A nanobody against a DUF2203 domain protein: the interface, substitution by substitution

The target is a DUF2203 domain-containing protein from an Actinomycetes bacterium, and the binder is a nanobody of 123 residues. Both chains are numbered sequentially from their first residue.

Target sequence: MTDERLFTIAEANAELDELRGRLPRLREARQRLIDTSERITSAVEVDGGGVEGSDWFRAQESLKAELLWLADRGILLRDPETGLIDFPAERDGMRVFLCWQLGEDEVAWYHDEQTGFSGRKPV

Starting nanobody sequence: QVQLQESGGGLVQAGGSLRLSCAASERTFSLYAMGWFRQAPGREREFLAQIRSSDGSTYYAESVKDRTTISRDNAKNTVYLEMNNLNADDTGIYFCAANTVPLGGLPNFFLYWGQGTQVTVSS

Every structure and every outcome below is computed, not measured, and any of them could be mistaken.

The site on the target is largely greasy, with charge around it. Helical residues supply Leu33, Ile34, Leu63, Leu67 and Leu68, together with the polar or charged Arg30, Gln60, Lys64 and Asp72. A strand adds Leu77 and Arg78. The nanobody meets this surface mostly with its third loop, CDR3. In the starting model, binder Val101 lies against target Leu67 and Leu77, and Pro102 against Arg78. Leu103 covers Leu67, and the backbones of Leu103 and Gly104 hydrogen-bond to Arg30. Leu106 touches Arg30, Leu33 and Ile34. Phe109 spans Leu33, Gln60, Leu63, Lys64 and Leu67. Leu111 sits on Lys64, Leu67 and Leu68, and Tyr112 on Leu68. Outside the loop, framework residue Gln1 hydrogen-bonds to Asp72.

Each design below changes the current baseline, which is the best design so far. A design that comes out ahead becomes the new baseline; otherwise its substitutions are dropped.

1. The first design carries L31T, in CDR1. It comes out level with the starting nanobody in the prediction, so the baseline does not change. Leu31 has no steady contact with the target, and neither does the threonine that replaces it. Swapping a greasy side chain for a small polar one probably matters little here because the position lies away from the modelled interface.

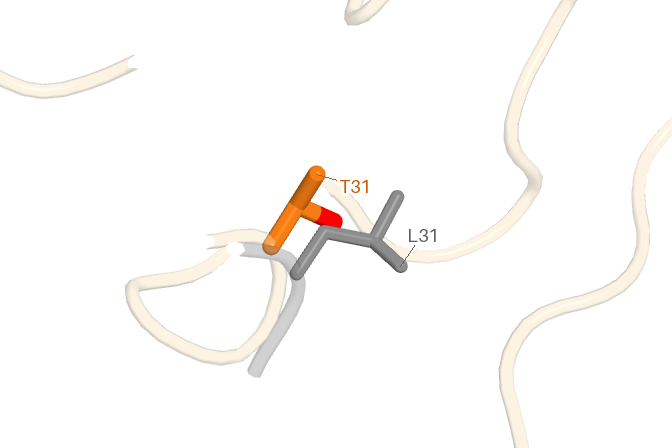
Close-up of L31T, with the old side chain in gray and the new one in orange; no target residue is close enough to be drawn. Here and below, any dashes link polar atoms that lie close in one sampled model; the text follows the consensus of the predictions, so the two can differ.

2. The next design combines P102I/F109V, both in CDR3. It falls far behind the baseline in the prediction, and both substitutions are dropped. Pro102 had rested on target Arg78, while Phe109 had reached across Leu33, Gln60, Leu63, Lys64 and Leu67. With both replaced, the model no longer settles on a trustworthy binding pose. Valine is much smaller than phenylalanine and has no ring, so lost coverage at 109 is a plausible cause, but the pair cannot show how much each substitution contributes.

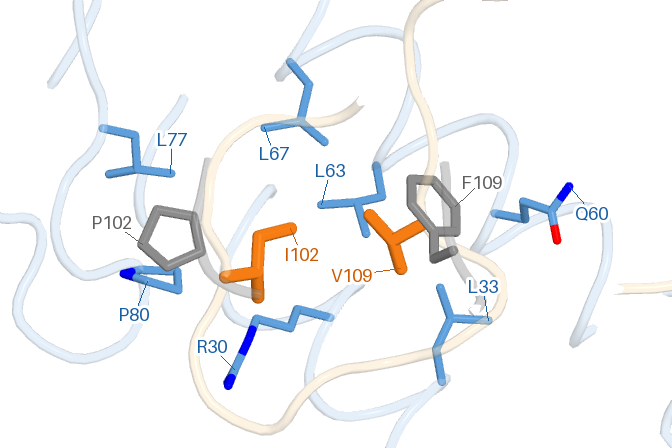
Close-up of P102I/F109V, with target residues Arg30, Leu33, Gln60, Leu63, Leu67, Leu77 and Pro80 drawn.

3. L103F changes a single CDR3 residue. The modelled interface deteriorates, and the baseline keeps its leucine. Leu103 covers target Leu67 with its side chain and hydrogen-bonds to Arg30 through its backbone. With phenylalanine there, the placement becomes uncertain. The new side chain is still greasy, so polarity is not the problem; its larger size may be.

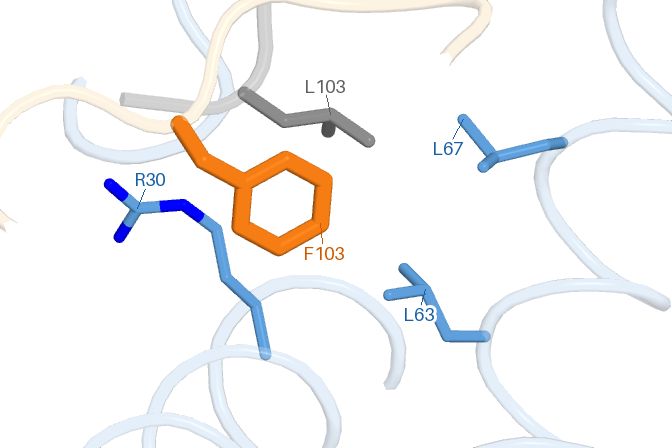
Close-up of L103F, with target residues Arg30, Leu63 and Leu67 drawn.

4. L111Q/Y112R alters two neighbours at the end of CDR3. The design comes out far behind in the prediction, and the baseline stands. Leu111 had lain against target Lys64, Leu67 and Leu68, and Tyr112 against Leu68. Afterwards no dependable pose remains. Glutamine is polar and arginine is charged, and both are likely to be poor company for a leucine-rich patch. Because they arrive together, the blame cannot be divided.

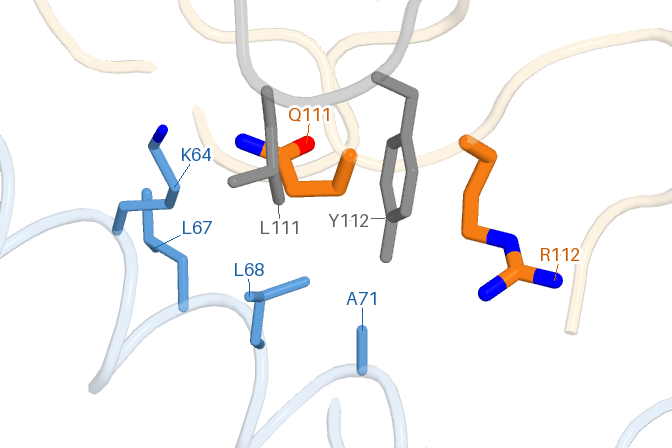
Close-up of L111Q/Y112R, with target residues Lys64, Leu67, Leu68 and Ala71 drawn.

5. L106F/L111G also makes two changes in CDR3. It too lands far behind the baseline, which is kept. Leu106 had touched target Arg30, Leu33 and Ile34, and Leu111 had covered Lys64, Leu67 and Leu68. The model loses confidence in how the loop docks. Glycine has no side chain with which to cover the leucines, which may account for part of the loss, while the share due to the larger phenylalanine at 106 is left open.

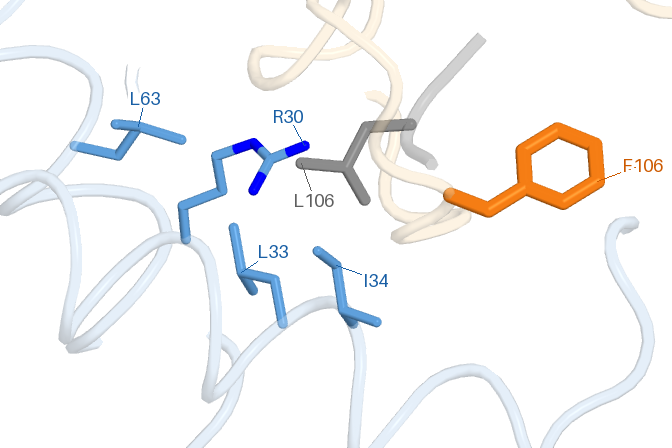
Close-up of L106F from this design, with target residues Arg30, Leu33, Ile34 and Leu63 drawn.

6. E26I replaces a charged residue in CDR1 with a greasy one. The design comes out behind in the prediction, and Glu26 stays in the baseline. Glu26 had only a marginal contact with target Asp3, and the isoleucine has no steady contact at all. The whole pose moves, however, and Tyr112, far away in the sequence, gives up its place on Leu68. The contacts show that loss but not why a change at position 26 should cause it.

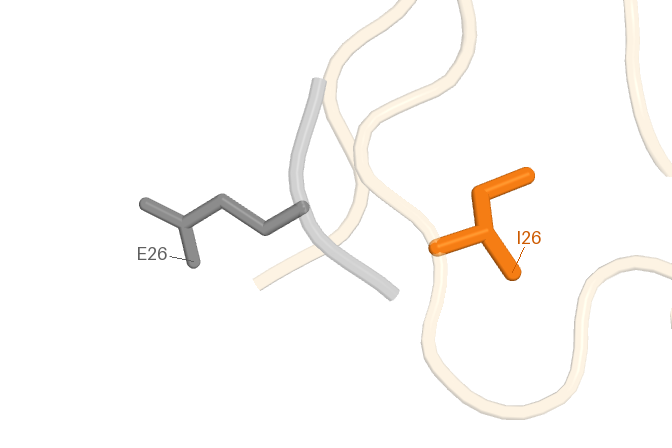
Close-up of E26I, with the old binder laid onto the new pose; no target residue is close enough to be drawn.

7. V101P/L103A returns to the front of CDR3. The modelled interface deteriorates badly, and neither substitution is kept. Val101 had lain against target Leu67 and Leu77; Leu103 had covered Leu67 and held Arg30 through its backbone. No credible pose survives the double change. Alanine is too small to cover what leucine covered, which may contribute, but the proline changes at the same time and its effect cannot be separated.

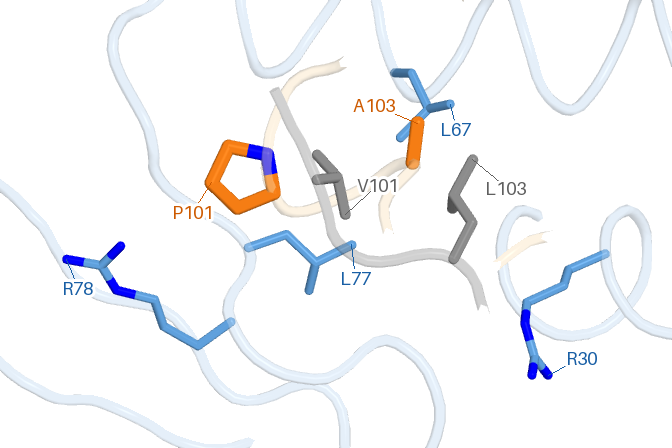
Close-up of V101P/L103A, laid onto the earlier design's pose, with target residues Arg30, Leu67, Leu77 and Arg78 drawn.

8. V101T changes Val101 alone. It comes out ahead in the prediction, so threonine at 101 enters the baseline. The contacts are the same before and after: the side chain lies against target Leu67 and Leu77. Threonine is close to valine in size but carries a hydroxyl, so it can fill the same space and offer some polarity as well. That may be the advantage, though the listed contacts do not prove it.

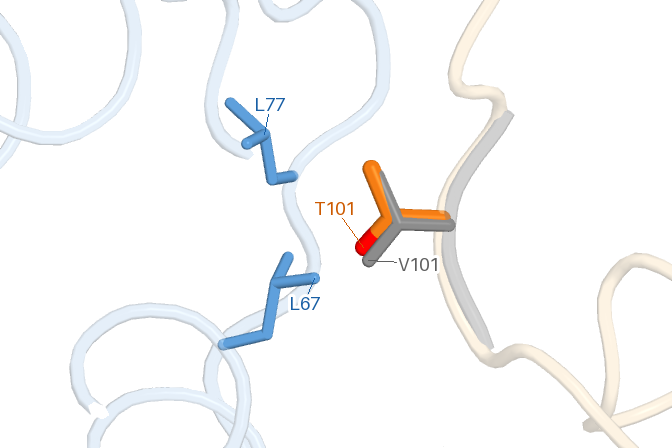
Close-up of V101T, with target residues Leu67 and Leu77 drawn.

9. L103W is made on the baseline that now carries V101T. The design falls far behind, and Leu103 remains. In this baseline Leu103 lies against target Leu67; with tryptophan in its place, the binding pose is no longer reliable. Tryptophan is greasy but far bulkier than leucine. As with phenylalanine at this position, excess size is a reasonable inference.

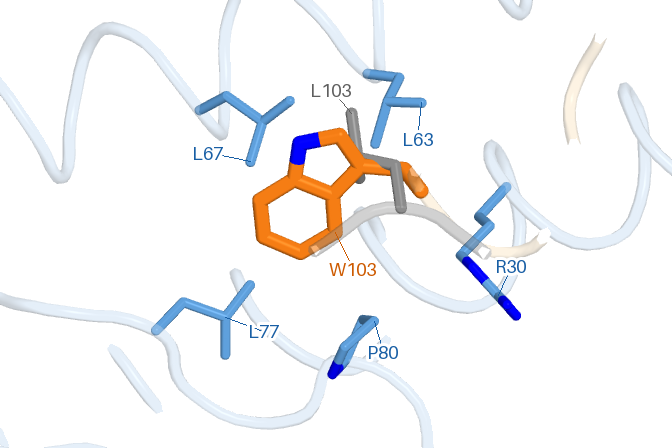
Close-up of L103W, with target residues Arg30, Leu63, Leu67, Leu77 and Pro80 drawn.

10. Y112W exchanges one aromatic residue for another near the end of CDR3. The design comes out behind in the prediction, and the baseline keeps tyrosine. Both side chains lie against target Leu68, so the contacts do not explain the drop. Tryptophan is larger and lacks tyrosine's hydroxyl, but nothing in the model shows which difference matters, if either does.

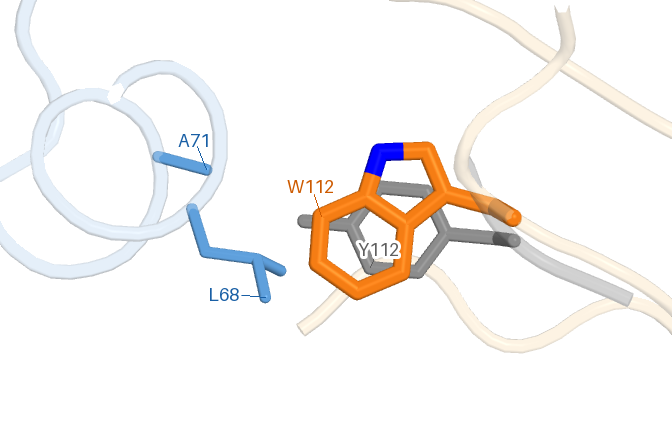
Close-up of Y112W, with target residues Leu68 and Ala71 drawn.

11. G104E puts a charged side chain where CDR3 had none. The prediction places it far behind the baseline, which retains glycine. The backbone of residue 104 still hydrogen-bonds to target Arg30, yet Tyr112 no longer rests on Leu68. A negative charge near a positive arginine might look favorable on paper, but here it brings no predicted gain. Adding bulk at a position that had no side chain may disturb the loop.

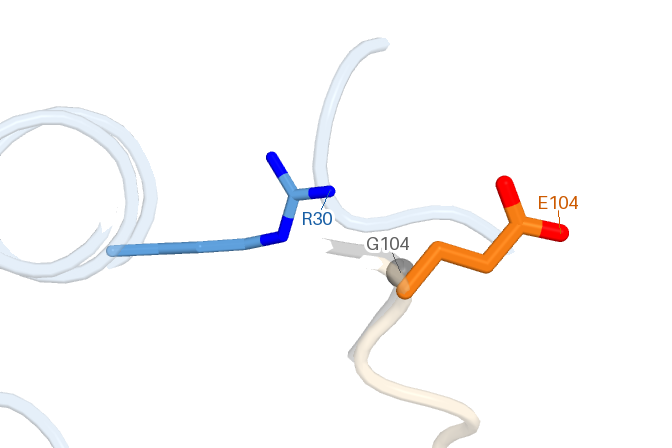
Close-up of G104E, with target residue Arg30 drawn.

12. L111S tests position 111 by itself. The modelled interface deteriorates sharply, and leucine stays. Leu111 lies against target Lys64, Leu67 and Leu68; with serine, no pose can be trusted. Serine is both smaller and more polar, so it probably leaves this greasy patch poorly covered. This result shows that a change at 111 alone can be very costly in the prediction, without relying on either earlier pair.

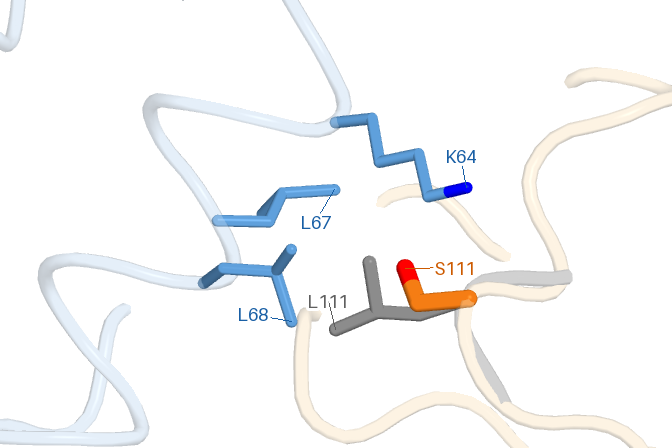
Close-up of L111S, laid onto the earlier design's pose, with target residues Lys64, Leu67 and Leu68 drawn.

13. G104Y places a large aromatic side chain at position 104. It comes out behind in the prediction, though by less than G104E, and glycine remains in the baseline. The backbone hydrogen bond to target Arg30 is again present before and after, so the contacts do not account for the result. Glutamate and tyrosine differ in charge and in aromaticity, but both add bulk that glycine lacks, and that is the simplest shared explanation.

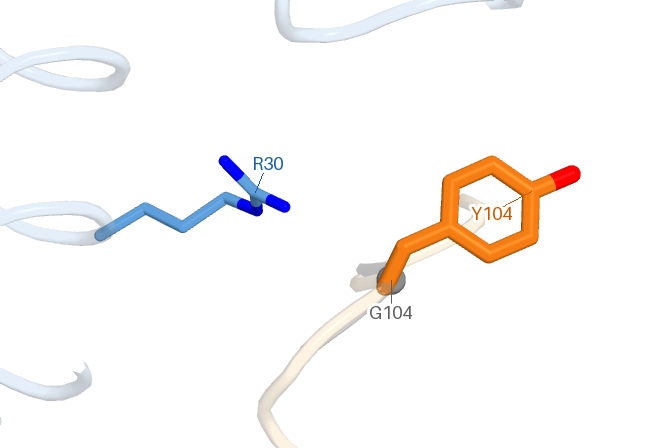
Close-up of G104Y, with target residue Arg30 drawn.

14. L103R brings a long, positively charged side chain to position 103. The design falls far behind, and the baseline is unchanged. Leucine's place on target Leu67 is lost along with any confident pose. Arginine's charge is a poor match for a leucine, and it is also longer than the residue it replaces; either could contribute.

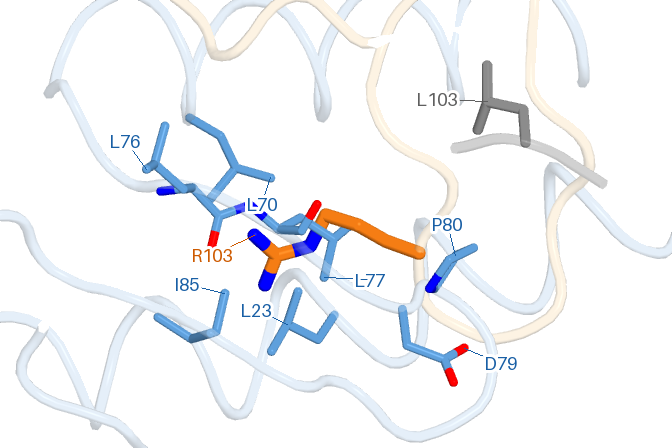
Close-up of L103R, laid onto the earlier design's pose, with target residues Leu23, Leu70, Leu76, Leu77, Asp79, Pro80 and Ile85 drawn.

15. L106F now appears without a partner. It comes out far behind in the prediction, so Leu106 stays. The leucine touches target Arg30, Leu33 and Ile34, and with phenylalanine the model cannot place the binder confidently. Both residues are greasy, which makes size or shape the likelier problem. The substitution is therefore harmful in the prediction even when Leu111 is intact.

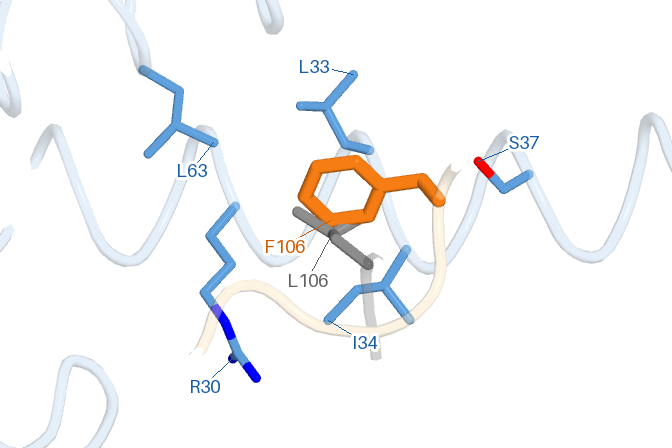
Close-up of L106F, with target residues Arg30, Leu33, Ile34, Ser37 and Leu63 drawn.

16. T28Y/S53L changes one residue in CDR1 and one in CDR2. The design comes out ahead in the prediction, and both substitutions join V101T in the baseline. Neither position has a steady contact with the target, before or after. The contacts therefore offer no explanation, and the pair does not reveal whether one substitution or both are responsible.

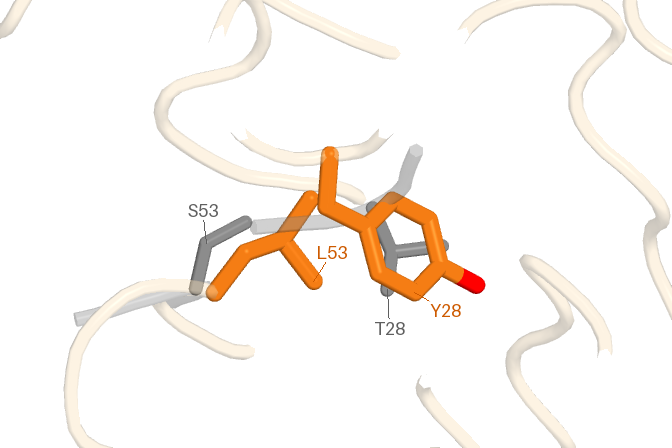
Close-up of T28Y/S53L; no target residue is close enough to be drawn.

17. F109W enlarges the aromatic side chain near the end of CDR3. The modelled interface improves, and tryptophan enters the baseline beside T28Y, S53L and V101T. Phe109 had lain against target Leu33, Leu63, Lys64 and Leu67. Trp109 keeps the last three, gives up Leu33, and gains both packing and a hydrogen bond with Gln60. Leu106 loses its contact with Arg30. Tryptophan pairs a broad greasy surface with the ability to hydrogen-bond, which probably suits a patch where leucines border a glutamine.

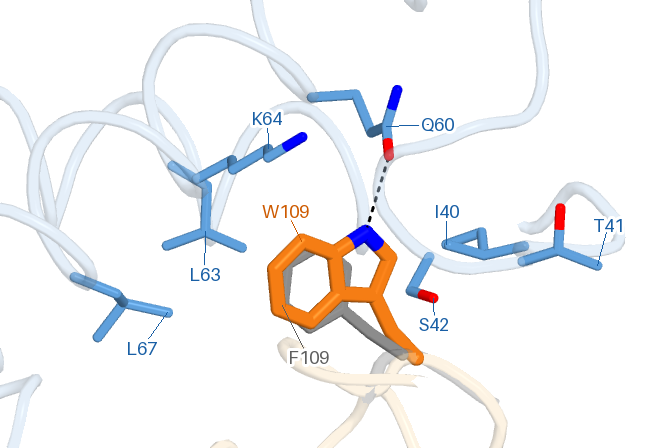
Close-up of F109W, with target residues Ile40, Thr41, Ser42, Gln60, Leu63, Lys64 and Leu67 drawn.

18. W109L replaces that tryptophan with leucine. The design falls far behind in the prediction, and Trp109 is retained. Leucine still touches target Gln60, Leu63 and Lys64, but the hydrogen bond to Gln60 and the packing on Leu67 are gone. The pose also shifts, and Tyr112 loses Leu68. Leucine is greasy but smaller, not aromatic, and unable to hydrogen-bond through its side chain, so greasiness alone does not seem to be enough here.

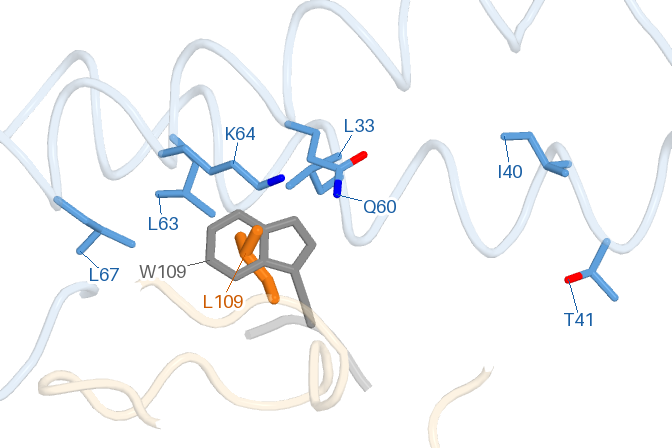
Close-up of W109L, with target residues Leu33, Ile40, Thr41, Gln60, Leu63, Lys64 and Leu67 drawn.

The best design overall is therefore the baseline carrying T28Y/S53L/V101T/F109W. It comes out far ahead of the starting nanobody in the prediction, with a confidently modelled interface.

Final nanobody sequence: QVQLQESGGGLVQAGGSLRLSCAASERYFSLYAMGWFRQAPGREREFLAQIRLSDGSTYYAESVKDRTTISRDNAKNTVYLEMNNLNADDTGIYFCAANTTPLGGLPNWFLYWGQGTQVTVSS

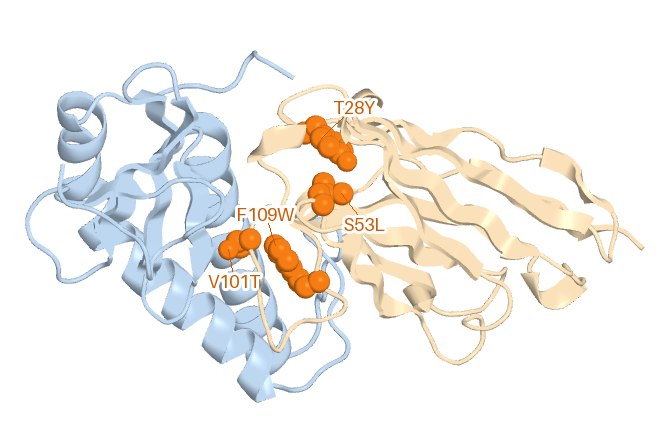
The whole final complex, with the target in pale blue, the binder in pale orange, and the side chains that differ from the start shown as orange spheres.

What does this target want from a binder? The predictions favor a CDR3 that covers the leucine-rich patch with side chains of closely matched size. Leucine is the best choice tried at 103, 106 and 111. At 103, phenylalanine, tryptophan and arginine each come out behind alone, as does alanine in a pair. At 106, phenylalanine is costly even alone. At 111, serine is costly alone, while glutamine and glycine fail only in company, so their own effects are less certain.

Position 109 calls for a large aromatic residue, with tryptophan ahead of phenylalanine. Leucine is far behind, and valine was seen only in a pair. Position 101 favors threonine over valine; in the final model its side chain also hydrogen-bonds to the backbone of target Leu77. Position 104 favors glycine, whose backbone meets Arg30. Tyrosine is preferred at 112, where tryptophan is behind and arginine was tested only in a pair. Pro102 touches Arg78, but its importance was never isolated.

Outside CDR3, the final model has Arg27 hydrogen-bonding to the backbone of target Ala71, and Phe29 against Asp3 and Glu4. Neither was varied, so their value is untested. Glu26 is better kept, position 31 appears tolerant of threonine, and T28Y/S53L is best treated as a helpful pair with no known mechanism. The main things to avoid are added bulk at 103, 104 and 106, and small or polar replacements for Leu111.